# A minibinder against a Schumannella STAS domain protein

The target is a STAS domain-containing protein from Schumannella, possibly a single domain of it. The starting design is a helical minibinder of 67 residues.

Target sequence: MPVSLLTAPVTSTAPLAVDLEVDGALDAAAVLRLRRDVVASQVDGPAIVLVDVTGVDRVTASGIAGLLELLRIARSAGGELRVVGESAGLATARAALQLTTVVAVYRGRAHALAGIA

Starting design: MTKEDLDYIIEFLEEAKDDPFAWEIFQSAAGIFMKAIDHPRVKKVLKAMEKNDKKAYKEELEELKKE

The binder lays two helices against a largely nonpolar surface. From helix 1, Y8 rests on target T92, A93 and A96, while F12 meets target A61, I64 and L97. From helix 2, F26 covers target A61 and A65, F33 reaches target L68 and L99, and F21 lies against target A28 and L32.

All structures here are computed, and each change's effect is inferred from prediction rather than measured. Every mutant is compared with the parent sequence, the best design up to that point.

## F26L

F26L, in helix 2, greatly improves predicted binding and becomes the parent sequence. The phenylalanine touches target A61 and A65, whereas leucine keeps only A65. The binder shifts, bringing its D19 into a hydrogen bond with target S62 and its F21 onto target G66. The smaller side chain probably lets the helix settle better on this alanine-rich surface.

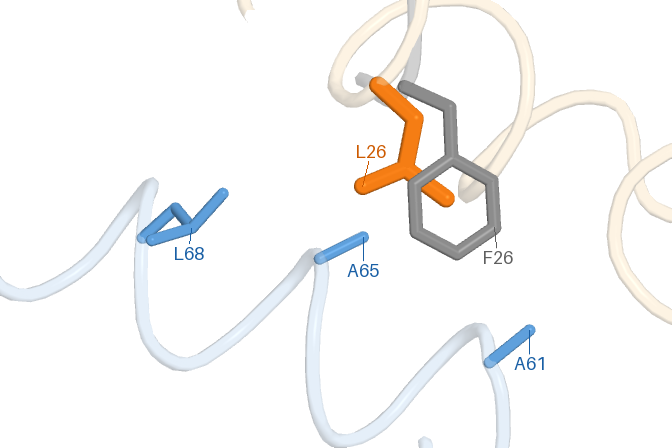
F26L near target A61, A65 and L68, with the old binder overlaid on the new pose (old side chain gray, new orange, target blue). Here and below, any dashes link polar atoms that lie close in one sampled model; a bond that most other predictions lack is treated as absent in the text.

## L26V

With L26V, predicted binding is essentially unchanged, and leucine stays. Valine touches target A61 as well as A65. The pose moves, adding contacts with target T60 and L68 but breaking the hydrogen bond from binder D19. Either compact aliphatic residue appears to fit.

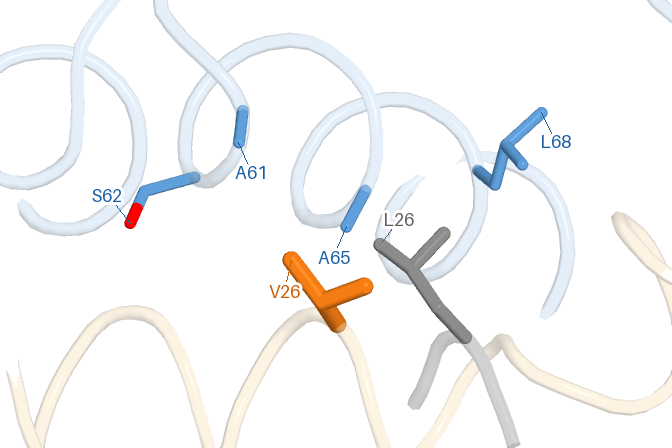
L26V beside target A61, S62, A65 and L68.

## F21L

F21L, early in helix 2, makes the modelled interaction much weaker. The parent's ring lies on target S62 and G66, while leucine contacts target A28 instead. Glycine leaves the backbone exposed, and a flat ring plausibly covers it better than a branched chain.

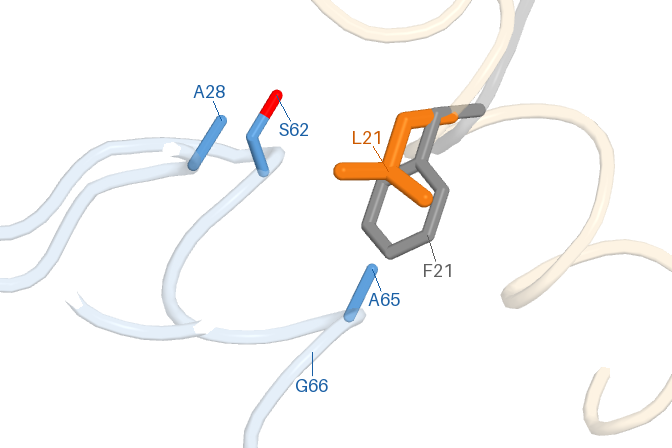
F21L with target A28, S62, A65 and G66.

## D19G

In the loop between the helices, D19G is expected to hurt binding badly. Glycine cannot replace the aspartate's hydrogen bond to target S62. The binder shifts, and its F21 leaves target G66 for A28 and L32, suggesting that the aspartate helps position the nearby ring.

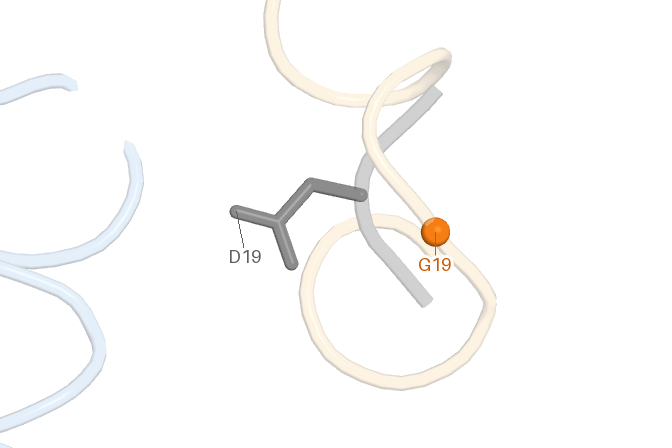
D19G, with the old binder overlaid on the new pose and no target residue close enough to draw.

## E4N

Predicted binding is reduced by E4N, near the start of helix 1. Glutamate hydrogen-bonds to target T92, but asparagine makes no lasting contact, perhaps because it is too short.

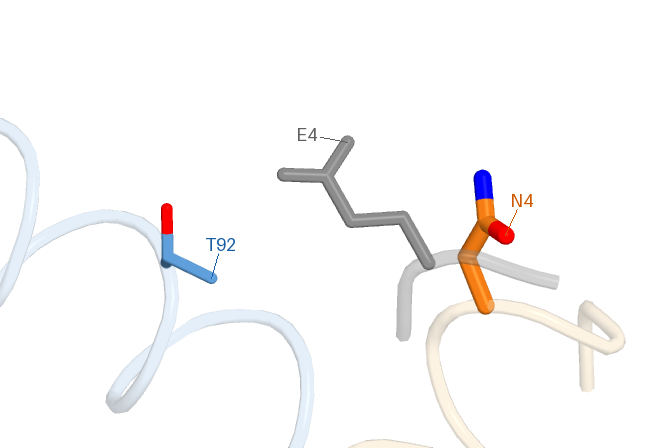
E4N and target T92.

## I9L and L26N

Combining I9L in helix 1 with L26N in helix 2 sharply weakens the modelled interaction. In the parent, I9 touches target A96 and L26 touches target A65; the mutant cannot be placed reliably. Burying a polar amide against alanine could be costly, though reshaping position 9 may also matter.

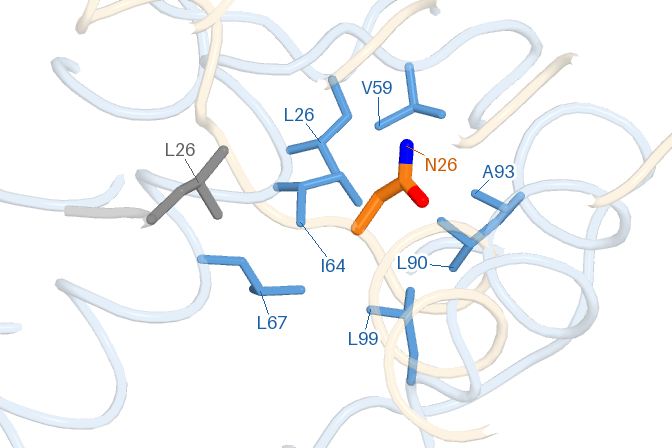
L26N overlaid on the earlier pose, with target residues including V59, I64 and L99.

## F12M and A16M

The helix 1 changes F12M and A16M greatly reduce predicted binding. The parent's F12 spans target A61, I64 and L97, while its A16 only grazes target A61. No dependable binding arrangement emerges for the mutant. Losing the rigid ring, crowding position 16, or both could be responsible.

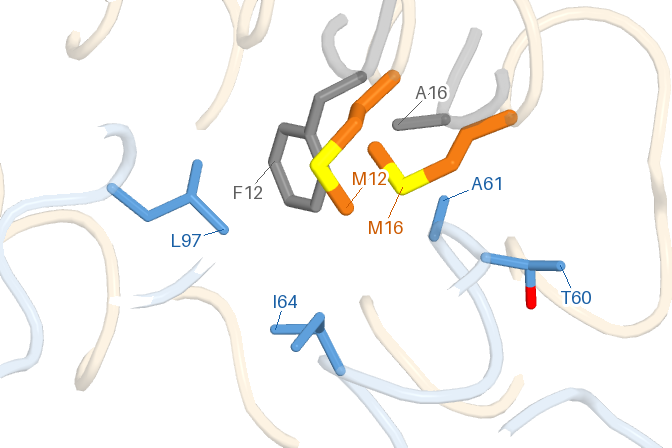
F12M and A16M near target T60, A61, I64 and L97.

## F12L and A22F

A large loss in predicted binding follows F12L in helix 1 with A22F in helix 2. Both original residues touch target A61, and the mutant's placement is uncertain. Leucine may underfill the ring's space, while phenylalanine may be too large for a gap that holds alanine.

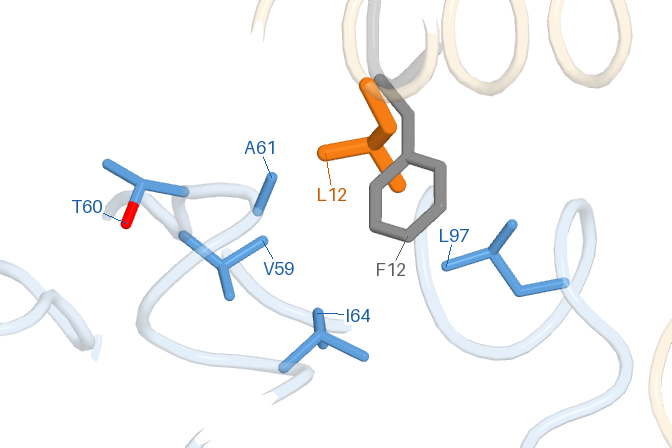
F12L overlaid on the earlier pose, beside target V59, T60, A61, I64 and L97.

## F12H and F33W

The modelled interaction gets far weaker with F12H and F33W, one in each helix. The parent's rings share target L97, and F33 also meets target L68, L99 and V102. The prediction settles on no trustworthy pose. Histidine adds polarity and tryptophan adds bulk, either of which might disrupt this hydrophobic cluster.

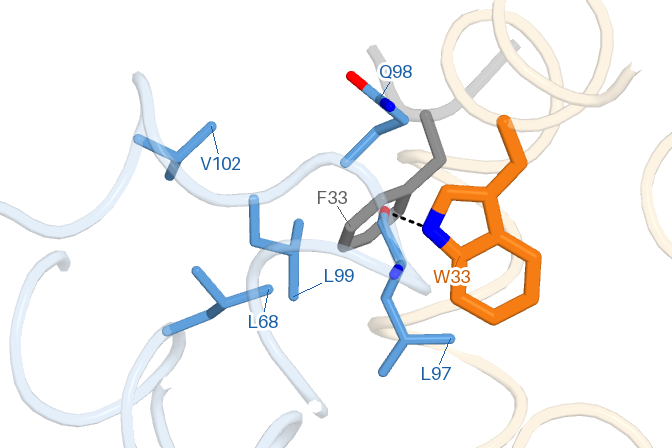
F33W among target L68, L97, Q98, L99 and V102.

## D5I and D19Q

D5I in helix 1 and D19Q in the loop are together expected to hurt binding severely. Position 5 still touches target A96, but glutamine loses the hydrogen bond to target S62. The pose shifts and binder F21 again leaves target G66. The resemblance to D19G points toward position 19, without clearing the isoleucine.

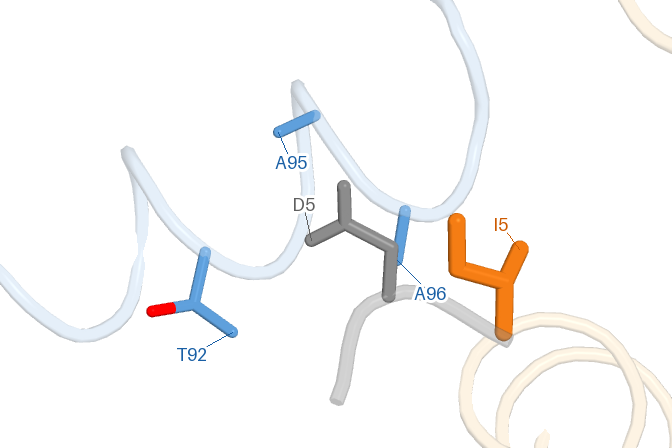
D5I beside target T92, A95 and A96.

## I37M

I37M, in the loop after helix 2, lowers predicted binding. Methionine retains the contact with target L97 and adds Q98, so local contacts do not explain the loss. Farther away, binder F21 moves from target G66 toward A28, V31 and L32, which may contribute.

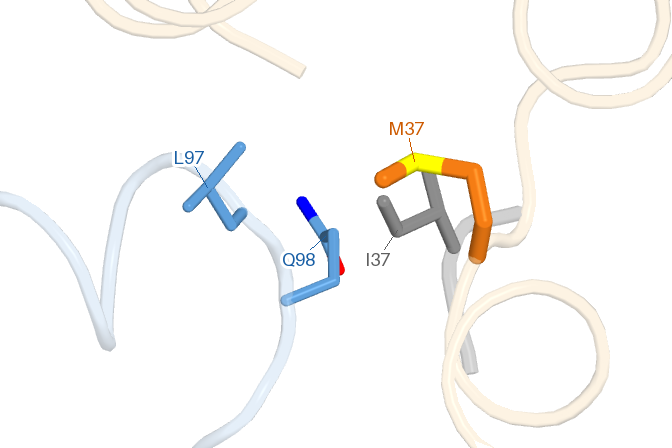
I37M near target L97 and Q98, with the old binder overlaid on the new pose.

## Y8F and S28D

Predicted binding is improved by Y8F in helix 1 with S28D in helix 2, and both pass into the parent sequence. Phenylalanine keeps the tyrosine's contacts with target V59, T92, A93, A96 and L97. Serine has no stable partner, whereas aspartate forms a salt bridge with target R72. Pairing these charges and removing a hydroxyl from mostly nonpolar surroundings are both plausible benefits, but their contributions cannot be separated.

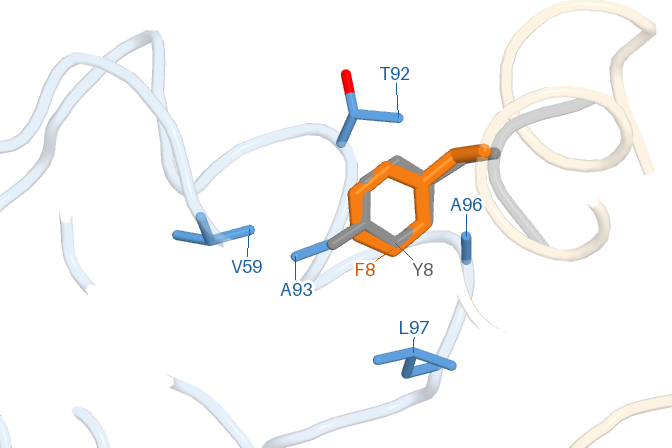
Y8F against target V59, T92, A93, A96 and L97.

## L26Q and F33Y

L26Q and F33Y, both in helix 2, cut predicted binding sharply. The parent uses L26 against target A65 and F33 against target L68, L97, L99 and V102; the mutant has no reliable placement. Each change brings a polar group to a hydrophobic contact, where it may lose water without finding a hydrogen-bond partner.

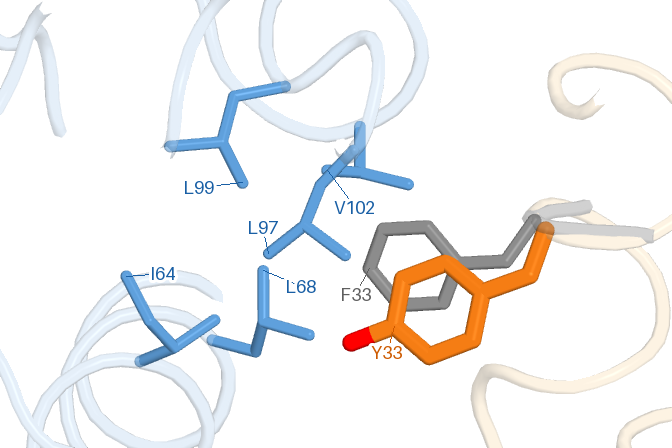
F33Y overlaid on the earlier pose, among target I64, L68, L97, L99 and V102.

## D5E and F21Y

The modelled interaction gets stronger with D5E in helix 1 and F21Y in helix 2, and this mutant becomes the parent sequence. The longer glutamate reaches target A95 in addition to A96. Tyrosine gives up the phenylalanine's contact with target A65, stays on G66, and both touches and hydrogen-bonds to E69. This hydroxyl seems well placed because it has a partner, although either change could supply the gain.

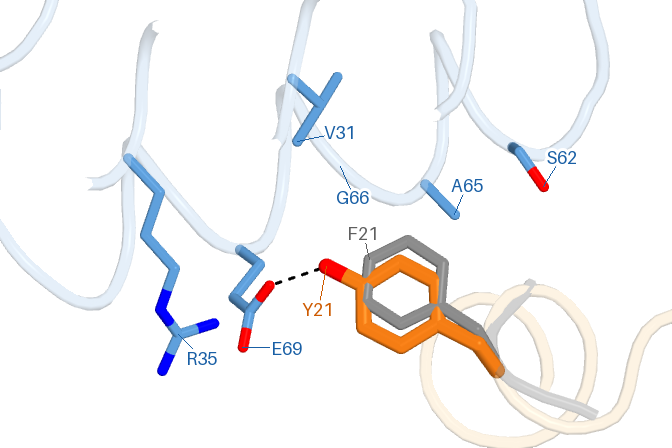
F21Y with target residues including S62, A65, G66 and E69.

## E4I and L26Y

Pairing E4I in helix 1 with L26Y in helix 2 leaves predicted binding greatly reduced. In this parent, E4 only brushes target T92, while L26 sits on target A65. The mutant's position on the target is unresolved. A large ring at 26 is a reasonable suspect given the F26L result, but E4I may share the blame.

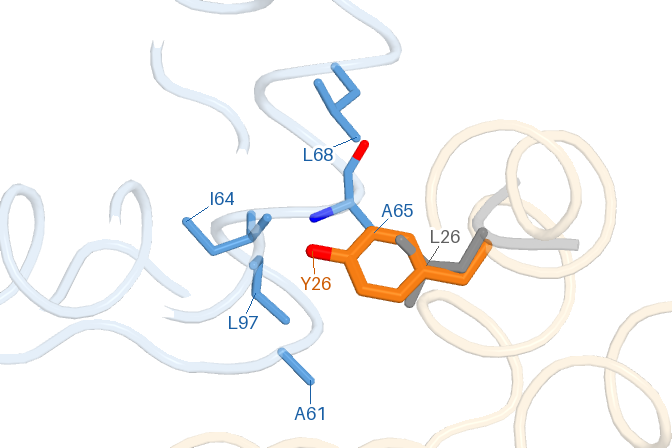
L26Y near target A61, I64, A65, L68 and L97.

## A29F

A29F, in helix 2, leaves predicted binding about level and is not kept. Alanine scarcely reaches target L68, whereas phenylalanine contacts L68, R72 and V102. There appears to be room for a ring, but the contacts do not explain why filling it brings no benefit.

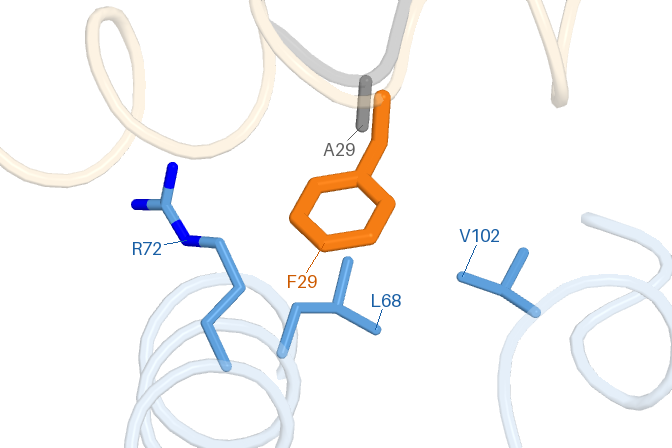
A29F beside target L68, R72 and V102.

## The final design and the target's preferences

The best design overall carries D5E, Y8F, F21Y, F26L and S28D. Its predicted binding is far better than that of the starting design, and its interface is modelled with confidence.

Final design: MTKEELDFIIEFLEEAKDDPYAWEILQDAAGIFMKAIDHPRVKKVLKAMEKNDKKAYKEELEELKKE

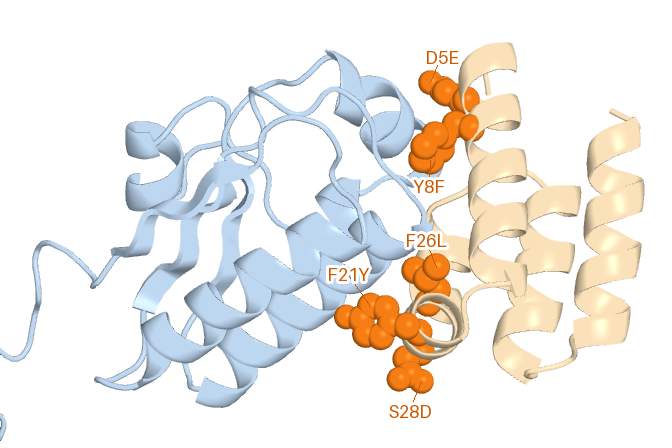
The final complex, with the target pale blue, the binder pale orange and the changed side chains as orange spheres.

The predictions favor a hydrophobic center built from binder F8, F12 and F33, which surround target L97 and extend to target A93, I64 and L68, with binder I37 alongside. Opposite target A65, binder position 26 does best with a compact aliphatic residue, leucine or valine. Position 21 favors an aromatic ring over target G66.

Around that center, the favored design matches polar groups to specific partners: binder D19 with target S62, Y21 with target E69, D28 with target R72, and E15 with the backbone of target A61. Binder E5 lies against target A95 and A96. The benefits of E5, F8, Y21 and D28 are seen only in pairs.

The predictions argue against a large ring at binder position 26, and against D19G, F21L, E4N and I37M. They also discourage replacing F12 or F33, placing polar residues at 26, and enlarging A16 or A22, though that evidence comes entirely from double mutants. Extra contacts alone, as A29F shows, need not improve predicted binding.